The target was the PTS EIIA type-4 domain of the PTS system mannose-specific EIIAB component from Escherichia coli O157:H7.

Target sequence: TIAIVIGTHGWAAEQLLKTAEMLLGEQENVGWIDFVPGENAETLIEKYNAQLAKLDTTKGVLFLVDTWGGSPFNAASRIVVDKEHYEVIAGVNIPMLVETLMARDDDPSFDELVALAVETGRE

Starting antibody Fv, numbered sequentially along each chain: VH: QVQLVESGGGVVQPGRSLRLSCAASGFTFSDSYMHWVRQAPGKGLEWVAVIDLKGSSTYSVDSVKGRFTISRDNSKNTLFLQMNSLRAEDTAVYYCAKNPGYGGGVAAMDVWGQGTTVTVSS VL: QSVLTQPPSVSAAPGQKVTISCSGSSSILALLDFSWYQQLPGTAPKLLIYDDDKRPSGIPDRFSGSKSGTSTTLGITGLQTGDEADYYCGTAESSSQTGVFGGGTKLTVL

Modelled complex:
């Protein structure tokens, strides 16, 4: 499956995953990080990389983050540079996460999953 | 040496269209978010549009939504701005700019072109 | 519409220090990284500060940035006549997923 990593300000990322799992059942190959006081872009990159080390990234990695231009977004944007099938999308919420996880189970191409996540995040 | 060169500006009547181009060299074009920023005569900078690495997501300010389309051709290292239904208030110097890639947020712009002038008048 | 407020102008003598403020009312700005740009007359803007307080290669350390809450400040010490320019702060506009600039500050070196 395509790996999904959720990044948010504060402690919301884990709760978003738990809520999606309440609706869909346990999800494999999903990581998350929080952005808490005292951290910066470099600590977030370390936290993202620690999550990626636990995930199967061979089919690509999709970062779903809360705020465009915030630190979780900016850190993920640095990681995806120069990497094929790595992408970051802002605006994560329960509908976006649930739709993306459901579509991932249909074994889509990376580009197809990205397009879906962008579409559902705009809503 | 990183370079961005805009072209396609000119004088046009309201309601007409123009297509701006930005030729990029000296860096890996597909690794940068790309931006258009405009500056009306005697005024400050106004962010116009942004496009991600592959062109899968684009965003623009409300005043140009539905009229302006940002796009890129990574095989030609070229950024575009299609401007339709031009209005007098679109008169400005238009700059293209790139995100640094490493360092800075996606809203930071480290290299700018020299600008191309668009004048919309009847 | 600008969400970032800068003073329209500031002035100081050569050799002195000046600061230029940039602030907004939205609390989300505390979560965002700011950049500063210099625009010399007749030229394109040039990046001075990114990530609130970092300088790109080639920018002298007499330019500095700082952030407190939703406000950011550009500091310039040892003013030179060549510093006379317009200065803009910028950050993300998260609601529209674009950027936003402050209104600009004209620095006059007297």

All structures and effects on binding were computed, not measured.

## Mutant 1: heavy-chain Leu53

Changing heavy-chain leucine 53 to glycine was predicted to boost binding. In CDR-H2, the leucine had only grazed target Val80, and the glycine only grazed Val81. Next door, however, heavy-chain Lys54 gained hydrogen bonds to the target backbone at Val80, Lys83 and Tyr86. Removing the side chain probably let the loop settle into place, outweighing lost contacts between heavy-chain Asp31 and target Val81 and between light-chain Ala92 and target Gly69. This mutant became the template, the best design so far and the basis for further changes.

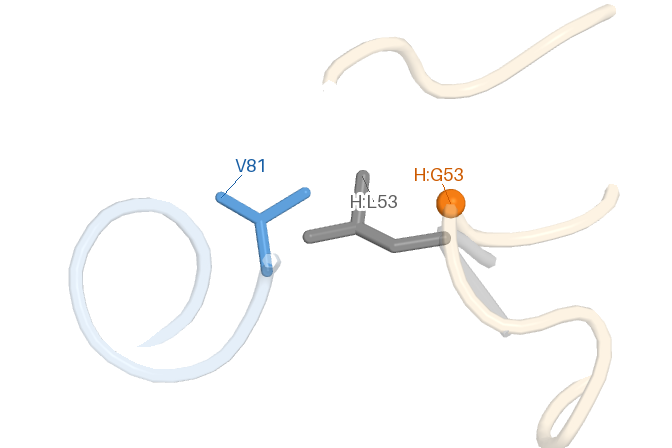
Heavy-chain leucine 53 to glycine near target Val81, with the old binder overlaid on the new pose, the old side chain gray, the new residue orange and the target blue. Dashes in these pictures mark polar contacts in a single prediction; some don't hold up in repeat predictions, and the text doesn't count them.

## Mutant 2: heavy-chain Gly103 and light-chain Ser94

With heavy-chain glycine 103 changed to aspartate and light-chain serine 94 to tyrosine, the antibody was less likely to bind, by the model. Ser94 in CDR-L3 had touched target Trp68 and hydrogen-bonded to its backbone, whereas the much longer tyrosine lay against Thr67. Heavy-chain position 103 stayed at the fringe of target Arg78. The lost bond was a plausible cost, though the pairing left the blame uncertain. The template was kept.

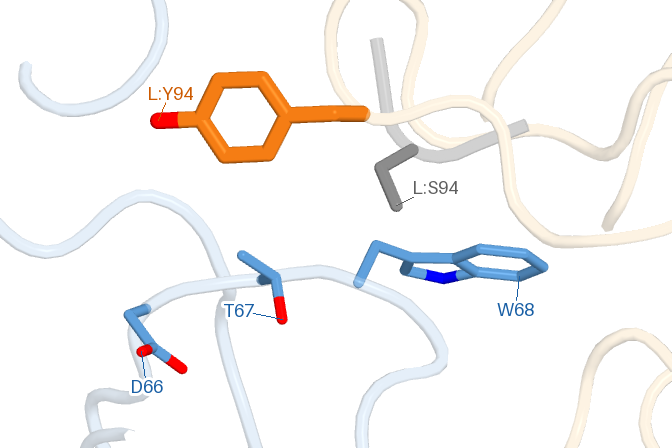
Light-chain serine 94 to tyrosine, with target Asp66, Thr67 and Trp68.

## Mutant 3: light-chain Ile28

The model rated binding more likely after light-chain isoleucine 28 was changed to threonine. The CDR-L1 isoleucine had rested on target Thr67, which the smaller, more polar threonine hardly reached. No new contact explained the gain. Thr28 went into the template.

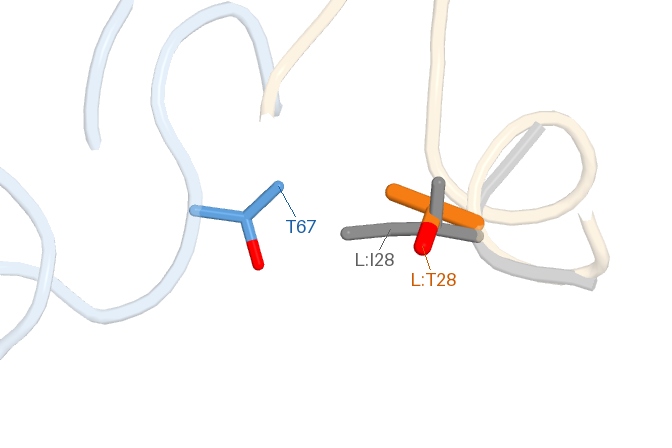
Light-chain isoleucine 28 to threonine beside target Thr67.

## Mutant 4: heavy-chain Asp31

Heavy-chain aspartate 31 to isoleucine diminished predicted binding and was dropped. This CDR-H1 change replaced a like-charge pairing with target Asp82 by packing against Val81 and Asp82, which would normally look attractive. But heavy-chain Lys54 lost its hydrogen bond to the backbone of target Val80, suggesting that the new packing disturbed the neighboring loop.

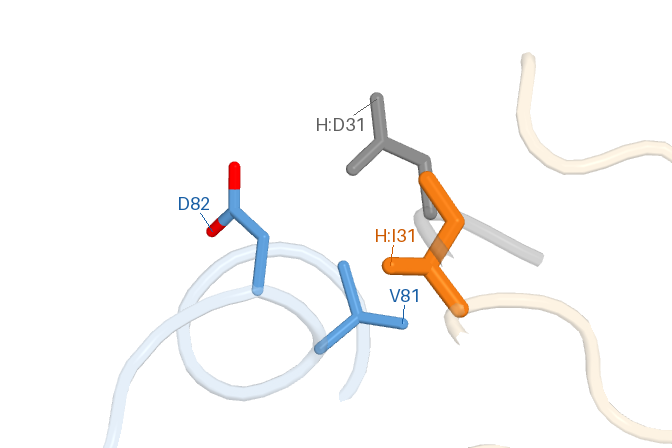
Heavy-chain aspartate 31 to isoleucine, with target Val81 and Asp82.

## Mutant 5: heavy-chain Val106

Changing heavy-chain valine 106 to asparagine made the antibody far less likely to bind, by the model. The CDR-H3 valine had sat against target Trp68 and Phe73, with a backbone hydrogen bond to Asn74. Asparagine kept only the Trp68 contact, its polar amide presumably a poor match for this aromatic patch. The template retained valine.

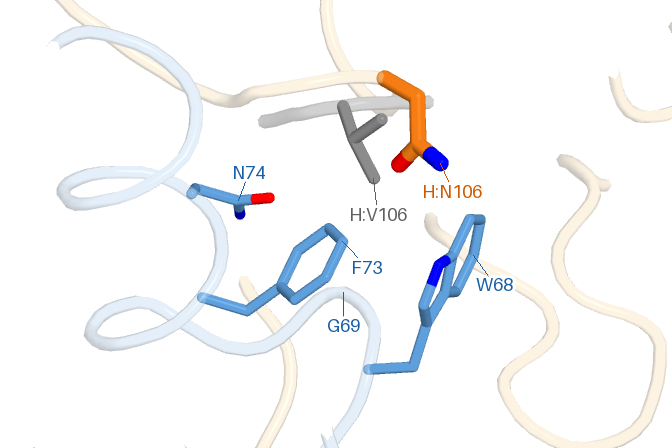
Heavy-chain valine 106 to asparagine among target Trp68, Gly69, Phe73 and Asn74.

## Mutant 6: heavy-chain Gly103

Heavy-chain glycine 103 to glutamine was predicted to diminish binding, so it was not kept. A marginal contact with target Arg78 became a backbone hydrogen bond, and heavy-chain Val50 reached target Trp68, neither of which explained the decline. CDR-H3 may have needed glycine's backbone freedom here.

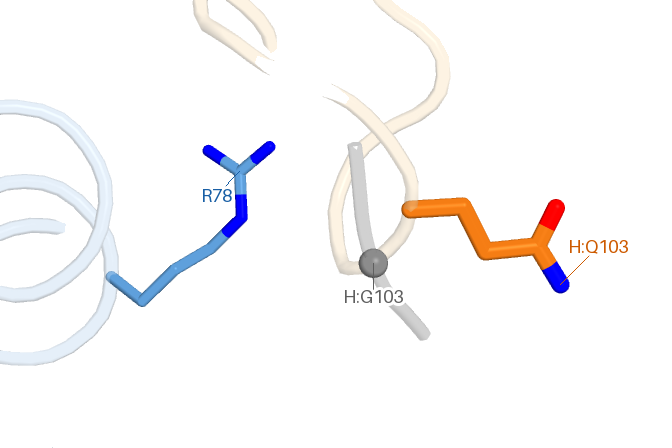
Heavy-chain glycine 103 to glutamine near target Arg78.

## Mutant 7: heavy-chain Tyr33 and light-chain Leu31

Together, heavy-chain tyrosine 33 to lysine and light-chain leucine 31 to tyrosine lowered the modelled likelihood of binding. The CDR-H1 ring had covered Ser77 and Val81 on the target helix, while lysine merely brushed Ser77. Either light-chain residue contacted target His9. Lost helix packing seemed the likelier cause, but neither change was tested alone, and neither was retained.

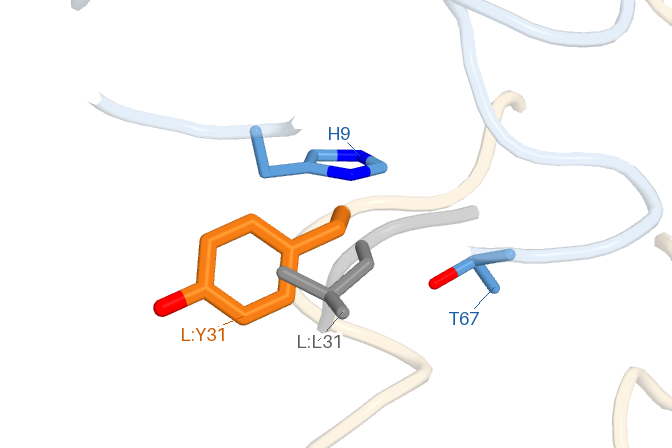
Light-chain leucine 31 to tyrosine, with target His9 and Thr67.

## Mutant 8: light-chain Ser94 and Gln97

A mutant combining light-chain serine 94 to glycine with glutamine 97 to proline was less likely to bind than the template, by the model. Glycine had no hydroxyl to bond with the backbone of target Trp68. Proline still touched that tryptophan, but heavy-chain Tyr59 no longer did. Either change could also have reshaped CDR-L3, and both were discarded.

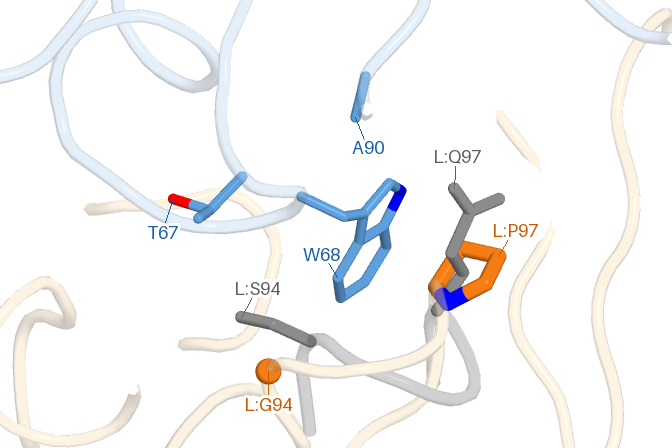
Light-chain glutamine 97 to proline and serine 94 to glycine, with target Thr67, Trp68 and Ala90.

## Mutant 9: heavy-chain Tyr59

Predicted binding diminished when heavy-chain tyrosine 59 was changed to leucine. Both residues met target Trp68 from CDR-H2, so the contacts offered no clear explanation. A flat aromatic ring may have fitted the indole better than a branched chain did. Tyrosine stayed.

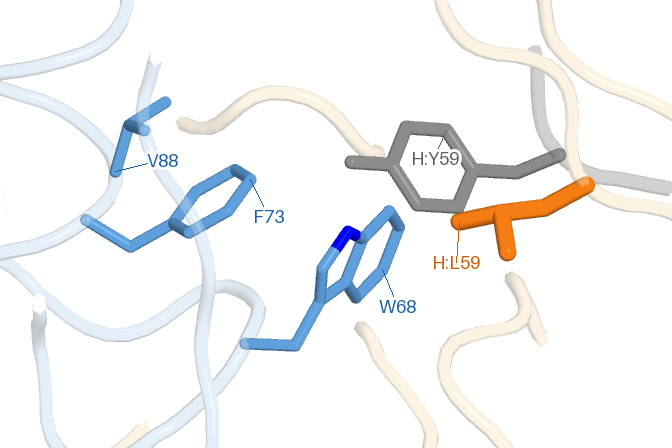
Heavy-chain tyrosine 59 to leucine, with target Trp68, Phe73 and Val88.

## Mutant 10: heavy-chain Val106

Heavy-chain valine 106 to isoleucine was predicted to boost binding. Isoleucine preserved the packing against target Trp68 and Phe73 and the backbone hydrogen bond to Asn74, and its extra carbon probably filled the site more snugly. In CDR-H2, heavy-chain Gly53 and Lys54 also gained backbone-to-backbone hydrogen bonds with target Val81. This became the template.

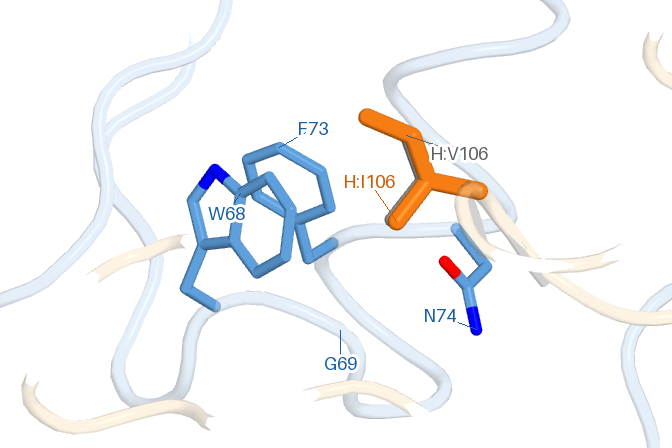
Heavy-chain valine 106 to isoleucine among target Trp68, Gly69, Phe73 and Asn74.

## Mutant 11: heavy-chain Tyr102

By the model, heavy-chain tyrosine 102 to glycine made binding less likely. The tyrosine had scarcely met target Arg78, and glycine gained a backbone hydrogen bond to it. However, target Val81 lost its packing with heavy-chain Tyr33 and its backbone bonds with CDR-H2, though heavy-chain Lys54 now leaned on it. Tyr102, which was kept, may have supported the pose indirectly.

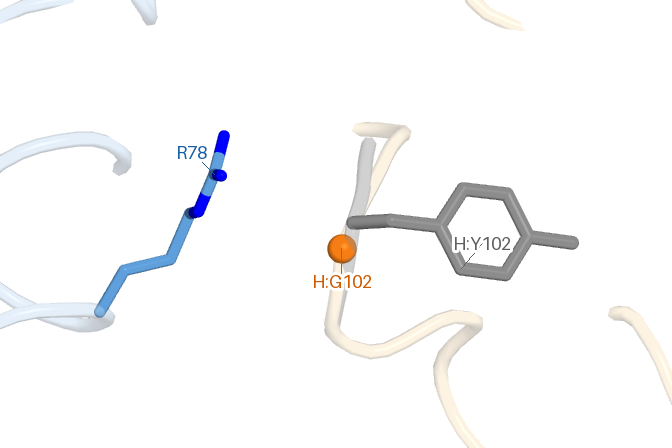
Heavy-chain tyrosine 102 to glycine near target Arg78.

## Mutant 12: heavy-chain Ile106

Changing heavy-chain isoleucine 106 to leucine diminished predicted binding. Leucine made the same contacts with target Trp68, Phe73 and Asn74, while nearby CDR-H3 residues picked up target Ile45 and Arg78. No lost contact accounted for the result. Branching at the beta carbon, shared by valine and isoleucine, may have suited the site or the loop better. The template kept isoleucine.

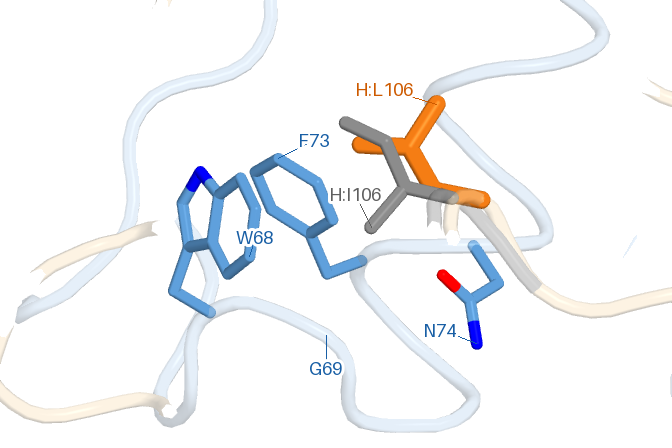
Heavy-chain isoleucine 106 to leucine among target Trp68, Gly69, Phe73 and Asn74.

## Mutant 13: light-chain Glu93

Light-chain glutamate 93 to asparagine left predicted binding essentially unchanged. Both CDR-L3 residues only skimmed target Trp68, so the negative charge apparently mattered little. The template stayed as it was.

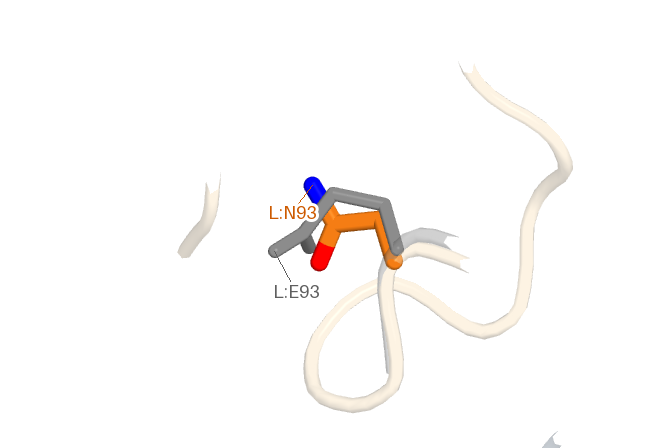
Light-chain glutamate 93 to asparagine, with no target residue near enough to be drawn.

## Mutant 14: heavy-chain Tyr33

The antibody was less likely to bind, by the model, with heavy-chain tyrosine 33 changed to tryptophan. The larger ring held on to target Ser77 but traded Val81 for Phe73. CDR-H2 also lost its backbone bonds with target Val81 and its packing against Lys83, as though the extra bulk had displaced it. The change was set aside.

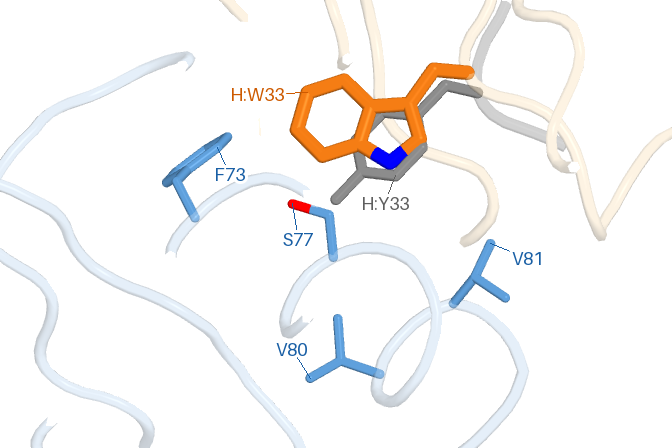
Heavy-chain tyrosine 33 to tryptophan, with target Phe73, Ser77, Val80 and Val81.

## Mutant 15: heavy-chain Lys54 and light-chain Thr98

Pairing heavy-chain lysine 54 to tyrosine with light-chain threonine 98 to tyrosine was predicted to diminish binding sharply. The lysine had formed a salt bridge with target Glu87 and hydrogen bonds to the backbone of Val80 and Tyr86. Tyrosine gave these up, lying along target Asp82, Lys83 and Glu84 and hydrogen-bonding to Glu84. Heavy-chain Ser56 also lost its bond to target Glu87. Light-chain position 98 remained peripheral, so losing the lysine's charged amine was the likelier cause, although it was not isolated. Neither change was carried forward.

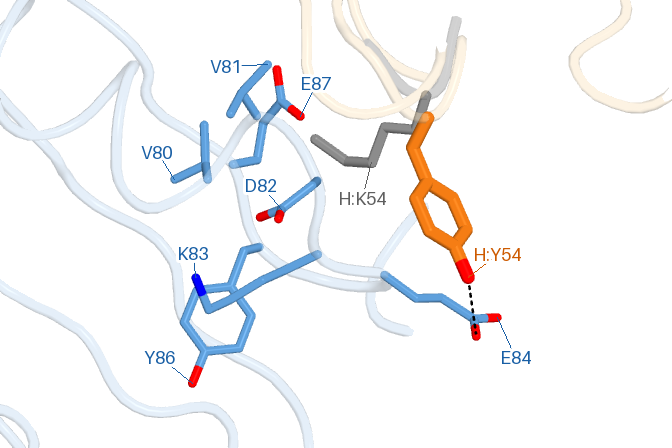
Heavy-chain lysine 54 to tyrosine, with target Val80 through Glu84, Tyr86 and Glu87.

## Mutant 16: light-chain Thr28 and Glu93

Light-chain threonine 28 to isoleucine, combined with glutamate 93 to asparagine, gave a slight predicted boost to binding. The restored isoleucine again rested on target Thr67, while light-chain Asn93 stayed at the edge of target Trp68. Threonine had been favored in an earlier template and Asn93 alone had been neutral, so the contacts did not settle where this small gain arose. Both changes entered the template.

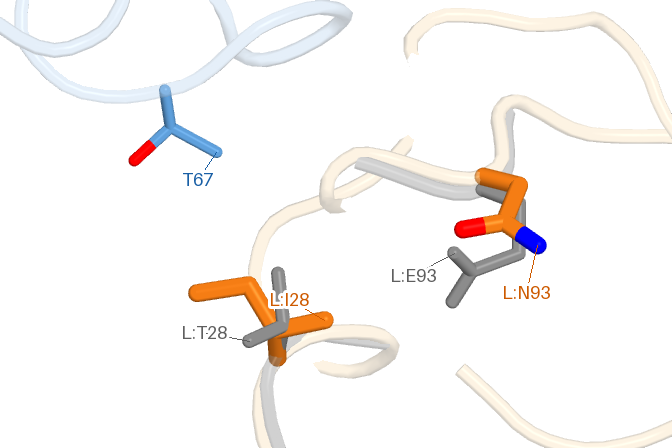
Light-chain threonine 28 to isoleucine and glutamate 93 to asparagine, with target Thr67.

## Mutant 17: light-chain Gln97

Changing light-chain glutamine 97 to valine made binding far less likely, by the model. Valine still contacted target Trp68, yet CDR-H2 lost its backbone bonds with target Val81 and its packing against Lys83. The shorter, branched side chain may have shifted how the whole antibody sat. Glutamine was retained.

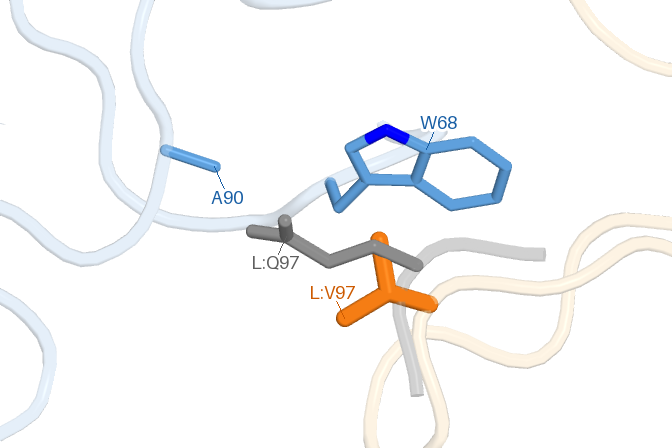
Light-chain glutamine 97 to valine, with target Trp68 and Ala90.

## What the predictions favored

Mutant 16 was the best overall and, by the model, far more likely to bind than the start. It carried heavy-chain leucine 53 to glycine, heavy-chain valine 106 to isoleucine and light-chain glutamate 93 to asparagine, and its interface was predicted with confidence.

Final sequence: VH: QVQLVESGGGVVQPGRSLRLSCAASGFTFSDSYMHWVRQAPGKGLEWVAVIDGKGSSTYSVDSVKGRFTISRDNSKNTLFLQMNSLRAEDTAVYYCAKNPGYGGGIAAMDVWGQGTTVTVSS VL: QSVLTQPPSVSAAPGQKVTISCSGSSSILALLDFSWYQQLPGTAPKLLIYDDDKRPSGIPDRFSGSKSGTSTTLGITGLQTGDEADYYCGTANSSSQTGVFGGGTKLTVL

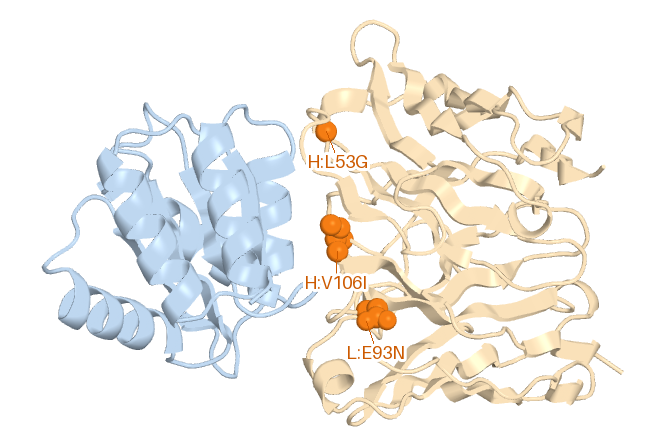
The final complex, with the target pale blue, the binder pale orange and side chains that differ from the start as orange spheres.

Around target Trp68 and Phe73, the predictions favored a precise fit. Heavy-chain position 106 did best with a beta-branched hydrophobic residue, isoleucine ahead of valine, and heavy-chain position 59 with tyrosine over leucine. On the light chain, they favored the long, polar Gln97 against target Trp68 and, judging from paired changes, a small hydrogen-bonding Ser94. Light-chain positions 28 and 93 showed no consistent preference.

Along target Val80 to Glu87, they favored heavy-chain Gly53 beside a long, positively charged Lys54 that reached both exposed target backbone and Glu87. Heavy-chain Ser56 supplied a hydroxyl to the same glutamate, and heavy-chain Tyr33 covered the adjoining helix.

The predictions argued against a polar residue at heavy-chain position 106, a larger ring at heavy-chain position 33, and treating heavy-chain Tyr102 or Gly103 as expendable because they hardly met the target. Extra hydrogen bonds to target Arg78 repeatedly appeared in mutants with diminished predicted binding, so they were a poor guide compared with keeping CDR-H2 bonded to the target backbone.